# Side-chain changes in a nanobody against a bacterial radical SAM protein

The target is a bacterial radical SAM protein.

Target sequence: MLMKIKEILAKTILTKTAISSFDYCINPYVGCGHGCRYCYASFMKRFTGHLEPWGEFIDIKVNAPYLLRKQLKRAKPGTIALSTVTDPYQPVEKKYQLTRKCLEVLLEAQFSINLLTRSALCLRDIDLFKRFKKIEIGLSITTHDEEIKKIFEPYSPSIRTRINTLRALHQEKIPTYVFIGPMLPLDPKPMATMLDGLVDEVLIDRMNYPNKVASVYHKAKLDEYLEENYFHLAGMELKERFEEKGVSVSMVF

Starting nanobody, numbered sequentially along the chain: QVQLVETGGGLVQPGGSLRLSCTASGFTFSDYNMYWVRQAPGKGLEWLSGISRGGRYKSYARSVKGRFTISRDNAKNTLYLQMNSLQPDDTAVYFCVKKEHDKFSLKIKTYWGQGTQVTVSS

Backbone model:
């Protein structure tokens, strides 16, 4: 994928959020290199001035760690979502390391961290995760099926890679959860089996913007998986199967 | 071979109640979610309700929520639909449904009972 990458200077990085579980959010990047067909964050394009489609540009907030250090001096302690409209471990993070640098700053003040990614690159920073008093690493695993992953998440890591990442985090005793959101076409039984013994908490969400992706479902002959009753019943079956194994489950729809 | 046999349909006056039963055989009933679907004369299929394999989680279409109650007895391999406050537009053939994923694809294979007629008329 040809990607337009631009370095910018942000005015702020630590932002109060309306998301009820978090006090602040940090987004070191604008845009996302994973290019998921269903990305809800694509609405952010209209605030950027970019003409490129969502998934084809990334702005790098190169001053993010510096701004964060300044803003934290006056910030009340709280829980930070890293990130809300981008993936903090998307491919450009390998070069720019903004997420790692922001974590180093947050560690000095021991802010509570909730970090959500689908990328194995998060394993690079386990040394930092272990030093936080309160941190949770969420891993997006939206289906068990690699062909479904290829259809909806062509530039994201394979499901096997995400499972291996989850296993590594679990072996290192890092507090983790799995986000099954959006729930892509899946069979709840093999899905639950695949995660067995690897996680203590699961969050489940539906496809919230079906009109954006209806053509993708139709071309793949997956129309039934976009129906409301699928999300509800598959989510309930996942919840039941996980709870039988002692896993805490929240359905957020 | 999967078999689903519905009983309990019939003629009822508006405001009345009926309880449908579906006896399942040919598969491990307790391993599957189960569903009720209806088809009114000249209309398409309408999903009504689903219940998780353990019976703990239940879902209802908006048109029947509060009036219909789905339940199951896994020891008897039986699915139930309690229908209260029935109205003429509930007149339909009611089907017990099992869905499963194909082993080699995520295509969903759907098994239907023969259906039971419910007629709501004064």
């Amino acid at each position: 994928m040809l990607m337009k990458i631009k370095e910018i200077l942000a005015k702020t990085i630590l932002t109060k959020t309306a998301i009820s579980s978090f006090d602040y959010c940090i987004n070191p990047y604008v845009g996302c290199g994973h290019g998921c067909r269903y990305c809800y964050a694509s609405f952010m394009k209209r605030f950027t001035g970019h003409l490129e489609p969502w998934g084809e540009f990334i702005d790098i907030k190169v001053n993010a760690p510096y701004l964060l250090r300044k803003q934290l001096k006056r910030a009340k302690p709280g829980t930070i979502a890293l990130s809300t409209v981008t993936d903090p471990y998307q491919p450009v993070e390998k070069k720019y390391q903004l997420t790692r640098k922001c974590l180093e700053v947050l560690l000095e003040a021991q802010f509570s961290i909730n970090l959500l990614t689908r990328s194995a690159l998060c394993l690079r920073d386990i040394d930092l995760f272990k030093r936080f008093k309160k941190i949770e690493i969420g891993l997006s695993i939206t289906t068990h099926d690699e062909e479904i992953k290829k259809i909806f998440e062509p530039y994201s890591p394979s499901i096997r890679t995400r499972i291996n990442t989850l296993r590594a985090l679990h072996q290192e005793k890092i507090p983790t959860y799995v986000f099954i959101g959006p729930m892509l076409p899946l069979d709840p039984k093999p899905m639950a089996t695949m995660l067995d013994g690897l996680v203590d908490e699961v969050l489940i969400d539906r496809m919230n913007y079906p009109n954006k992706v209806a053509s993708v479902y139709h071309k793949a002959k997956l129309d039934e998986y976009l129906e409301e009753n699928y999300f509800h019943l598959a989510g309930m079956e996942l919840k039941e199967r996980f709870e039988e194994k002692g896993v805490s489950v929240s359905m957020v729809f | 071979q999967v078999q689903l046999v519905e009983t309990g349909g019939g003629l009822v006056q508006p405001g009345g109640s009926l309880r449908l039963s579906c006896t399942a055989s040919g598969f491990t009933f307790s391993d599957y979610n189960m569903y009720w679907v209806r088809q009114a004369p000249g209309k398409g299929l309408e999903w009504l309700s689903g219940i998780s394999r353990g019976g703990r989680y239940k879902s209802y279409a908006r048109s029947v929520k509060g009036r219909f109650t789905i339940s199951r007895d896994n020891a008897k391999n039986t699915l139930y639909l309690q229908m209260n406050s029935l109205q003429p537009d509930d007149t339909a053939v009611y089907f017990c449904v099992k869905k499963e994923h194909d082993k080699f694809s995520l295509k969903i294979k759907t098994y239907w009972g023969q259906g039971t007629q419910v007629t709501v008329s004064s």

Every structure and binding outcome here comes from prediction, and none has been measured.

## 1. Isoleucine in place of Tyr57

The first mutant carries isoleucine in place of Tyr57 and is predicted to bind less well than the starting design, our initial template. In the binder's CDR2 loop, Tyr57 rests against the target's Met236, Lys239 and Glu240 and hydrogen-bonds to Glu243. The mutant has no reliable placement on the target, perhaps because isoleucine offers neither a broad ring nor a hydroxyl.

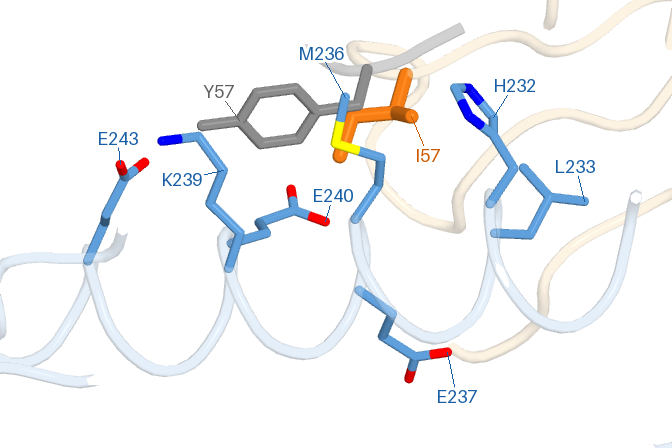
Isoleucine (orange) replaces Tyr57 (gray), with target residues including Met236, Lys239, Glu240 and Glu243 in blue. Here and below, any dashes link polar atoms that lie close in one sampled model; the text goes by what most predictions agree on, which may be fewer bonds.

## 2. Arginine in place of Lys99

Arginine in place of Lys99 is unfavorable for predicted binding. This CDR3 lysine makes no consistent contact with the target, and arginine keeps its charge, yet the mutant's binding mode becomes uncertain. The contacts do not explain the loss.

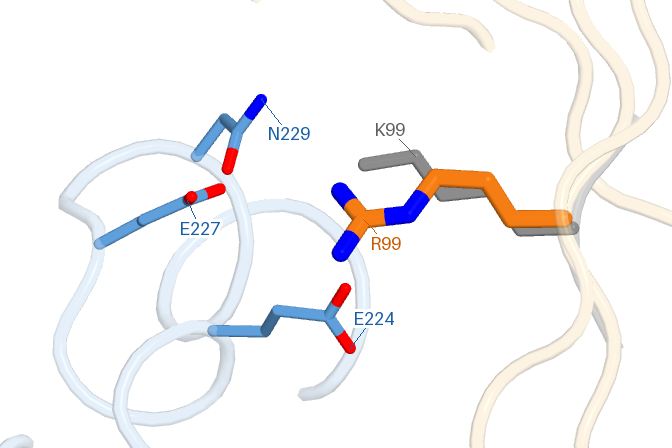
Arginine replaces Lys99, shown with target Glu224, Glu227 and Asn229.

## 3. Aspartate in place of Arg53

With aspartate in place of Arg53, the modelled interface is likely worse than the template's. Arg53, in CDR2, forms a salt bridge with target Glu244 while lying against the similarly charged target Arg241. No dependable complex emerges with aspartate, which may trade repulsion from that arginine for repulsion from nearby glutamates.

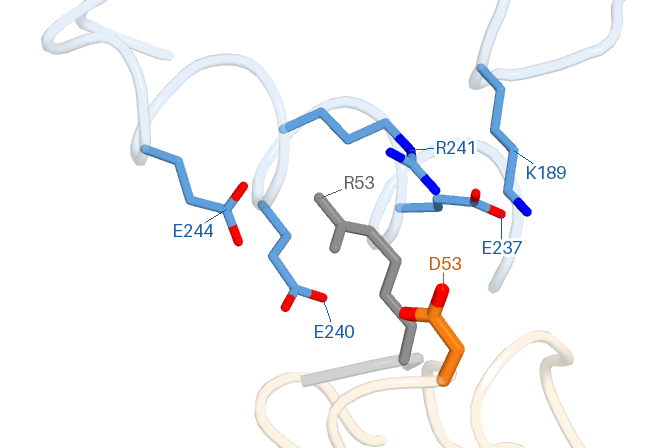
Aspartate replaces Arg53, shown with target Glu237, Glu240, Arg241 and Glu244.

## 4. Asparagine in place of His101

For asparagine in place of His101, binding is expected to fall. The CDR3 histidine touches the target's Asp187 and Tyr225, and hydrogen-bonds to Tyr225 and the backbone of Leu186. The mutant cannot be positioned with confidence. Asparagine also forms hydrogen bonds, so the ring's shape and reach may be what is missing.

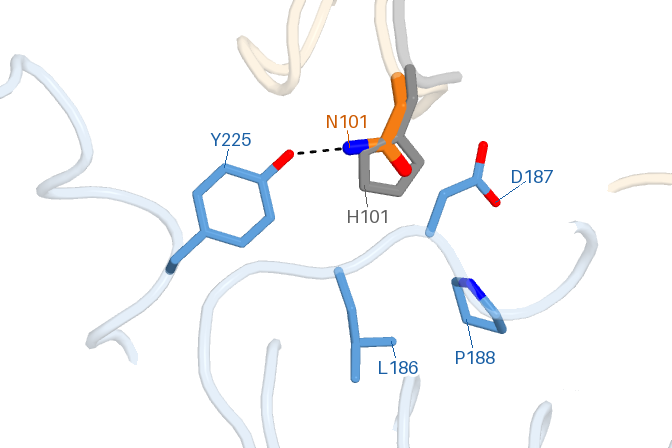
Asparagine replaces His101, shown with target Leu186, Asp187, Pro188 and Tyr225.

## 5. Threonine in place of Ile108

The binder carrying threonine in place of Ile108 underperforms the template in predicted binding. Ile108, in CDR3, nestles against target Glu224 and Tyr225. Threonine is also branched but is smaller and more polar, and the loss of nonpolar surface could explain why no convincing complex appears.

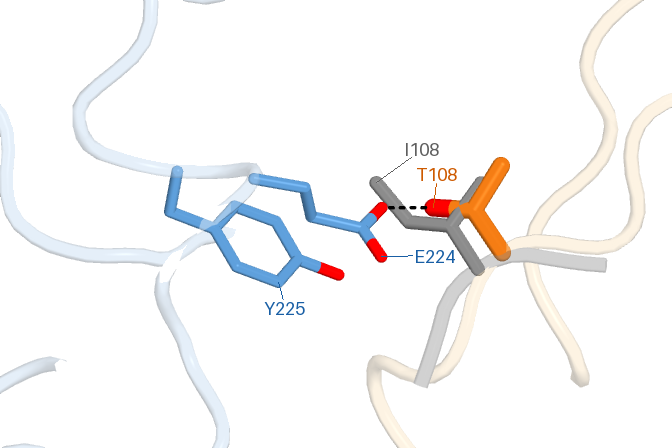
Threonine replaces Ile108, shown with target Glu224 and Tyr225.

## 6. Histidine in place of Tyr57

Histidine in place of Tyr57 is computed to be unfavorable for binding. Tyrosine's contacts along the target helix, from Met236 to Glu243, give way to an uncertain arrangement. An aromatic ring alone seems insufficient, possibly because histidine is too short to span that stretch.

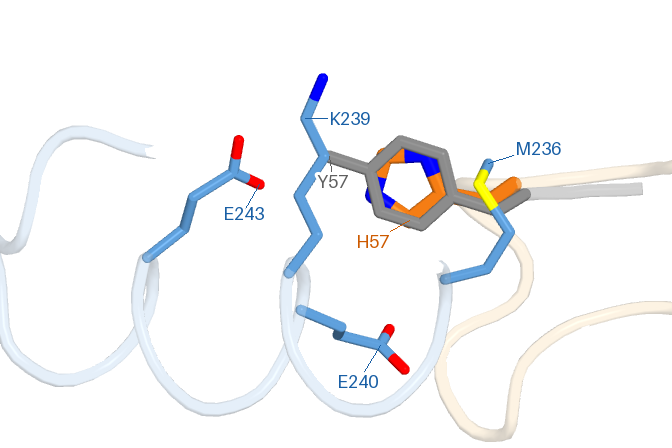
Histidine replaces Tyr57, shown with target Met236, Lys239, Glu240 and Glu243.

## 7. Histidine in place of Arg53

With histidine in place of Arg53, the modelled interface is likely better than the template's. Histidine gives up the salt bridge to target Glu244, but hydrogen-bonds to the target's Glu240 and Glu244 and lies against Glu240 and Arg241. Being mostly neutral, it probably suits this mixed patch better than either charge does.

Elsewhere, binder Arg56 gains a backbone hydrogen bond to Glu240, while binder His101 loses its bond to target Leu186. This mutant becomes the template.

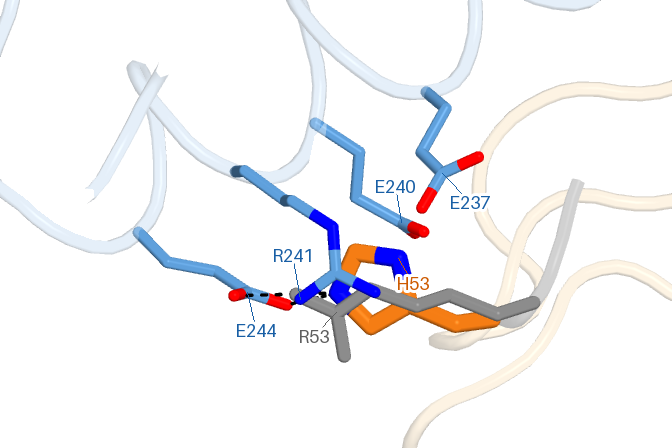
Histidine replaces Arg53, shown with target Glu237, Glu240, Arg241 and Glu244.

## 8. Serine in place of Ile108

For serine in place of Ile108, binding is expected to fall sharply. Isoleucine's packing against target Glu224 and Tyr225 has no trustworthy counterpart, since the mutant's position is unresolved. As with threonine, a small polar side chain probably covers too little of this surface.

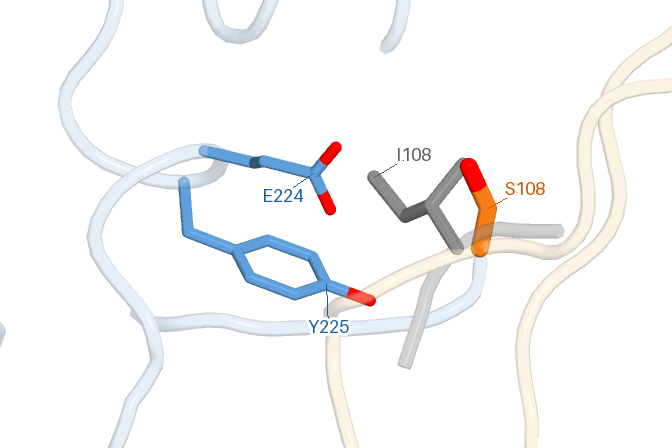
Serine replaces Ile108, laid onto the template's pose beside target Glu224 and Tyr225.

## 9. Histidine in place of Arg56

The mutant with histidine in place of Arg56 is predicted to bind less well than the template. At this CDR2 position, histidine preserves the packing and backbone hydrogen bond with target Glu240 and adds another hydrogen bond to it. However, the salt bridge to target Glu243 disappears, and that charge pairing appears to be worth more.

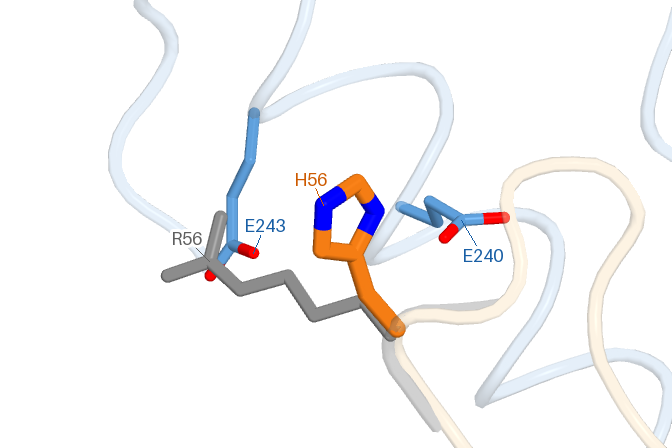
Histidine replaces Arg56, shown with target Glu240 and Glu243.

## 10. Threonine in place of Ser52

Threonine in place of Ser52 is strongly favorable for predicted binding. The CDR2 serine touches target Glu240 and hydrogen-bonds to it. Threonine keeps the bond and shifts its packing to the target's Met236 and Glu237. Its extra methyl group plausibly fills space against the helix without sacrificing the hydroxyl. Thr52 joins His53 in the template.

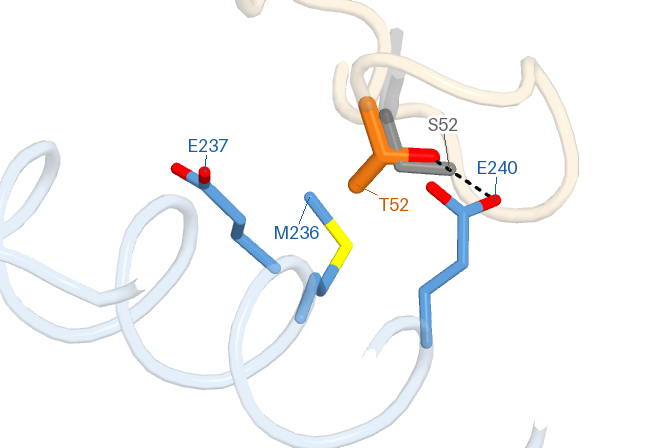
Threonine replaces Ser52, shown with target Met236, Glu237 and Glu240.

## 11. Arginine in place of His101

With arginine in place of His101, the modelled interface is likely far worse than the template's. Arginine stays against target Asp187 and forms a salt bridge with target Asp145, but loses both the packing and the hydrogen bond with Tyr225. Together with the asparagine mutant, this suggests that histidine's fit against that target tyrosine is hard to replace.

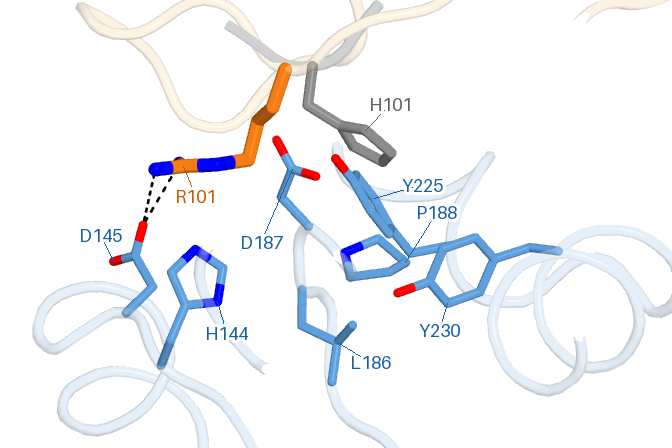
Arginine replaces His101, shown with target residues including Asp145, Asp187 and Tyr225.

## 12. Tyrosine in place of Asp31

For tyrosine in place of Asp31, binding is expected to fall. This CDR1 position retains its backbone hydrogen bond to target Arg241 but loses its salt bridge to target Lys189. Binder Tyr32 now touches Lys189, and binder Thr52 touches target Glu240, yet the added packing apparently cannot make up for the missing charge.

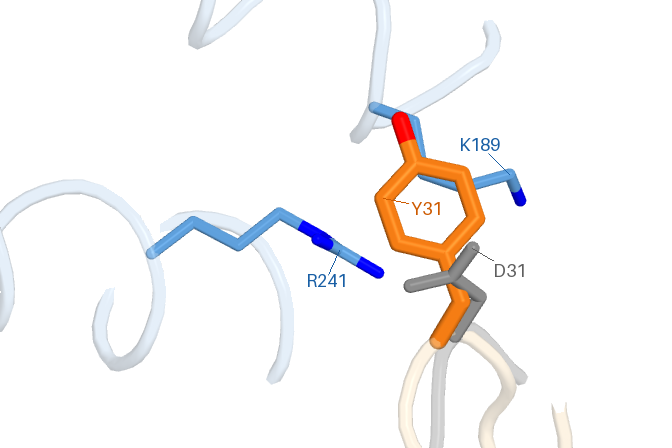
Tyrosine replaces Asp31, shown with target Lys189 and Arg241.

## 13. Leucine in place of Tyr57

The binder carrying leucine in place of Tyr57 falls far short of the template in predicted binding. The template's tyrosine lies across target Met236, Lys239, Glu240 and Glu243, hydrogen-bonding to the last. Leucine yields no well-defined complex, suggesting, as isoleucine does, that hydrophobic bulk is not enough.

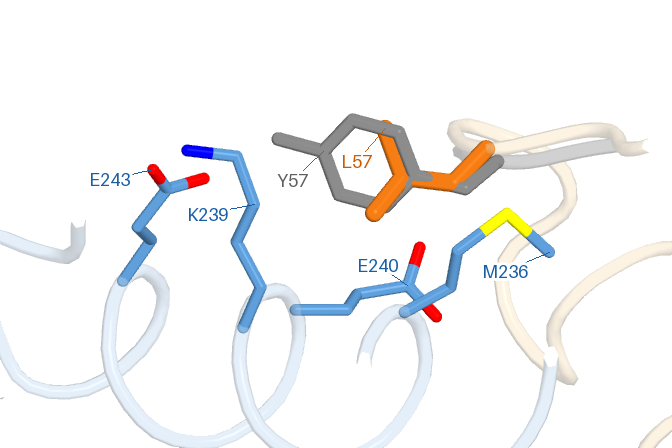
Leucine replaces Tyr57, shown with target Met236, Lys239, Glu240 and Glu243.

## 14. Tyrosine in place of Ile108

Tyrosine in place of Ile108 is computed to be highly unfavorable for binding. Where isoleucine sits against target Glu224 and Tyr225, tyrosine leaves the binder's placement in doubt. Its ring may be too large. Since smaller polar residues also fare worse, the site seems to favor a medium-sized nonpolar group.

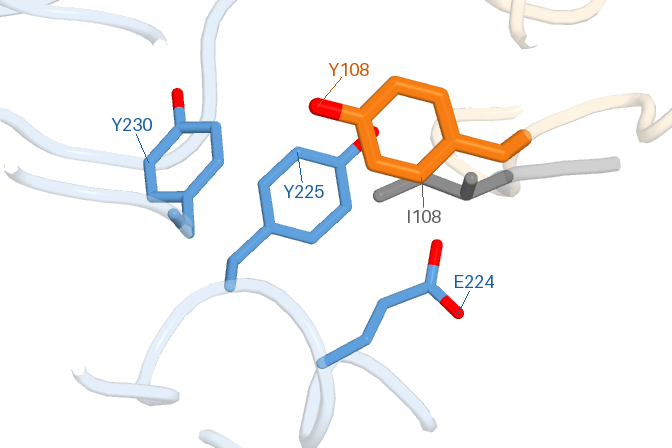
Tyrosine replaces Ile108, shown with target Glu224, Tyr225 and Tyr230.

## 15. Valine in place of Asn33

With valine in place of Asn33, the modelled interface is likely better than the template's. Valine loses the CDR1 asparagine's hydrogen bond to target Glu237 but still rests against it. Binder His53 gains hydrogen bonds to that glutamate, including a backbone bond, and binder Ser59 gains contact with target Leu233. Valine may help by letting CDR2 settle more closely on the helix. Val33 is carried into the template.

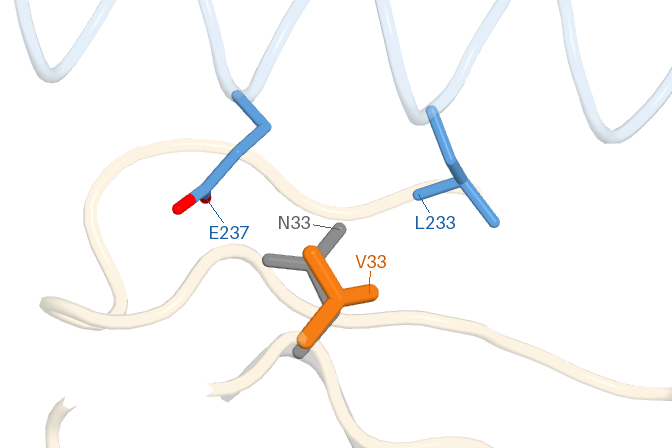
Valine replaces Asn33, shown with target Leu233 and Glu237.

## 16. Glutamate in place of Tyr57

For glutamate in place of Tyr57, binding is expected to drop steeply. Glutamate still touches target Met236 and forms a salt bridge with Lys239, but loses the contacts with the target's Glu240 and Glu243. Binder Thr52 also loses its packing against target Glu237, and His53 its hydrogen bonds there. Removing the ring and adding negative charge beside an acidic helix probably unsettles the loop.

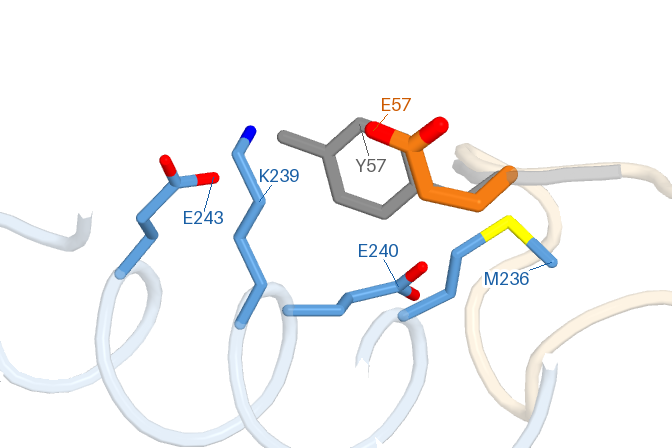
Glutamate replaces Tyr57, shown with target Met236, Lys239, Glu240 and Glu243.

## What this target wants from a binder

The best design of the series combines Val33, Thr52 and His53. It is predicted to bind far better than the starting design, and its interface is modelled with confidence.

Its sequence: QVQLVETGGGLVQPGGSLRLSCTASGFTFSDYVMYWVRQAPGKGLEWLSGITHGGRYKSYARSVKGRFTISRDNAKNTLYLQMNSLQPDDTAVYFCVKKEHDKFSLKIKTYWGQGTQVTVSS

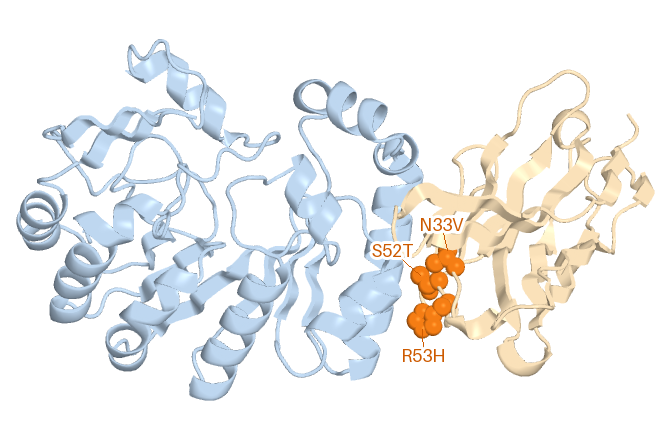
The final complex, with the target in pale blue, the binder in pale orange and the side chains that differ from the start as orange spheres.

Along the target's glutamate-rich helix, from Met236 to Glu244, the predictions favor a CDR2 that combines packing with hydrogen bonds. That means threonine's hydroxyl and methyl at binder position 52, histidine at 53, and arginine at 56 to pair with target Glu243. At 57, tyrosine is preferred over isoleucine, leucine, histidine and glutamate. In CDR1, the predictions favor a compact nonpolar valine at 33 and an acidic side chain at 31, facing target Lys189.

In CDR3, His101 and Ile108 engage target Tyr225, as does Leu106, which is never varied here. Position 101 appears to need a hydrogen-bonding ring, and 108 an aliphatic side chain of about isoleucine's size.

The predictions argue against acids at binder positions 53 and 57, small polar or bulky aromatic groups at 108, and giving up the salt bridges at 31 and 56. They also disfavor trading a well-fitted ring at 57 or 101 for a new salt bridge.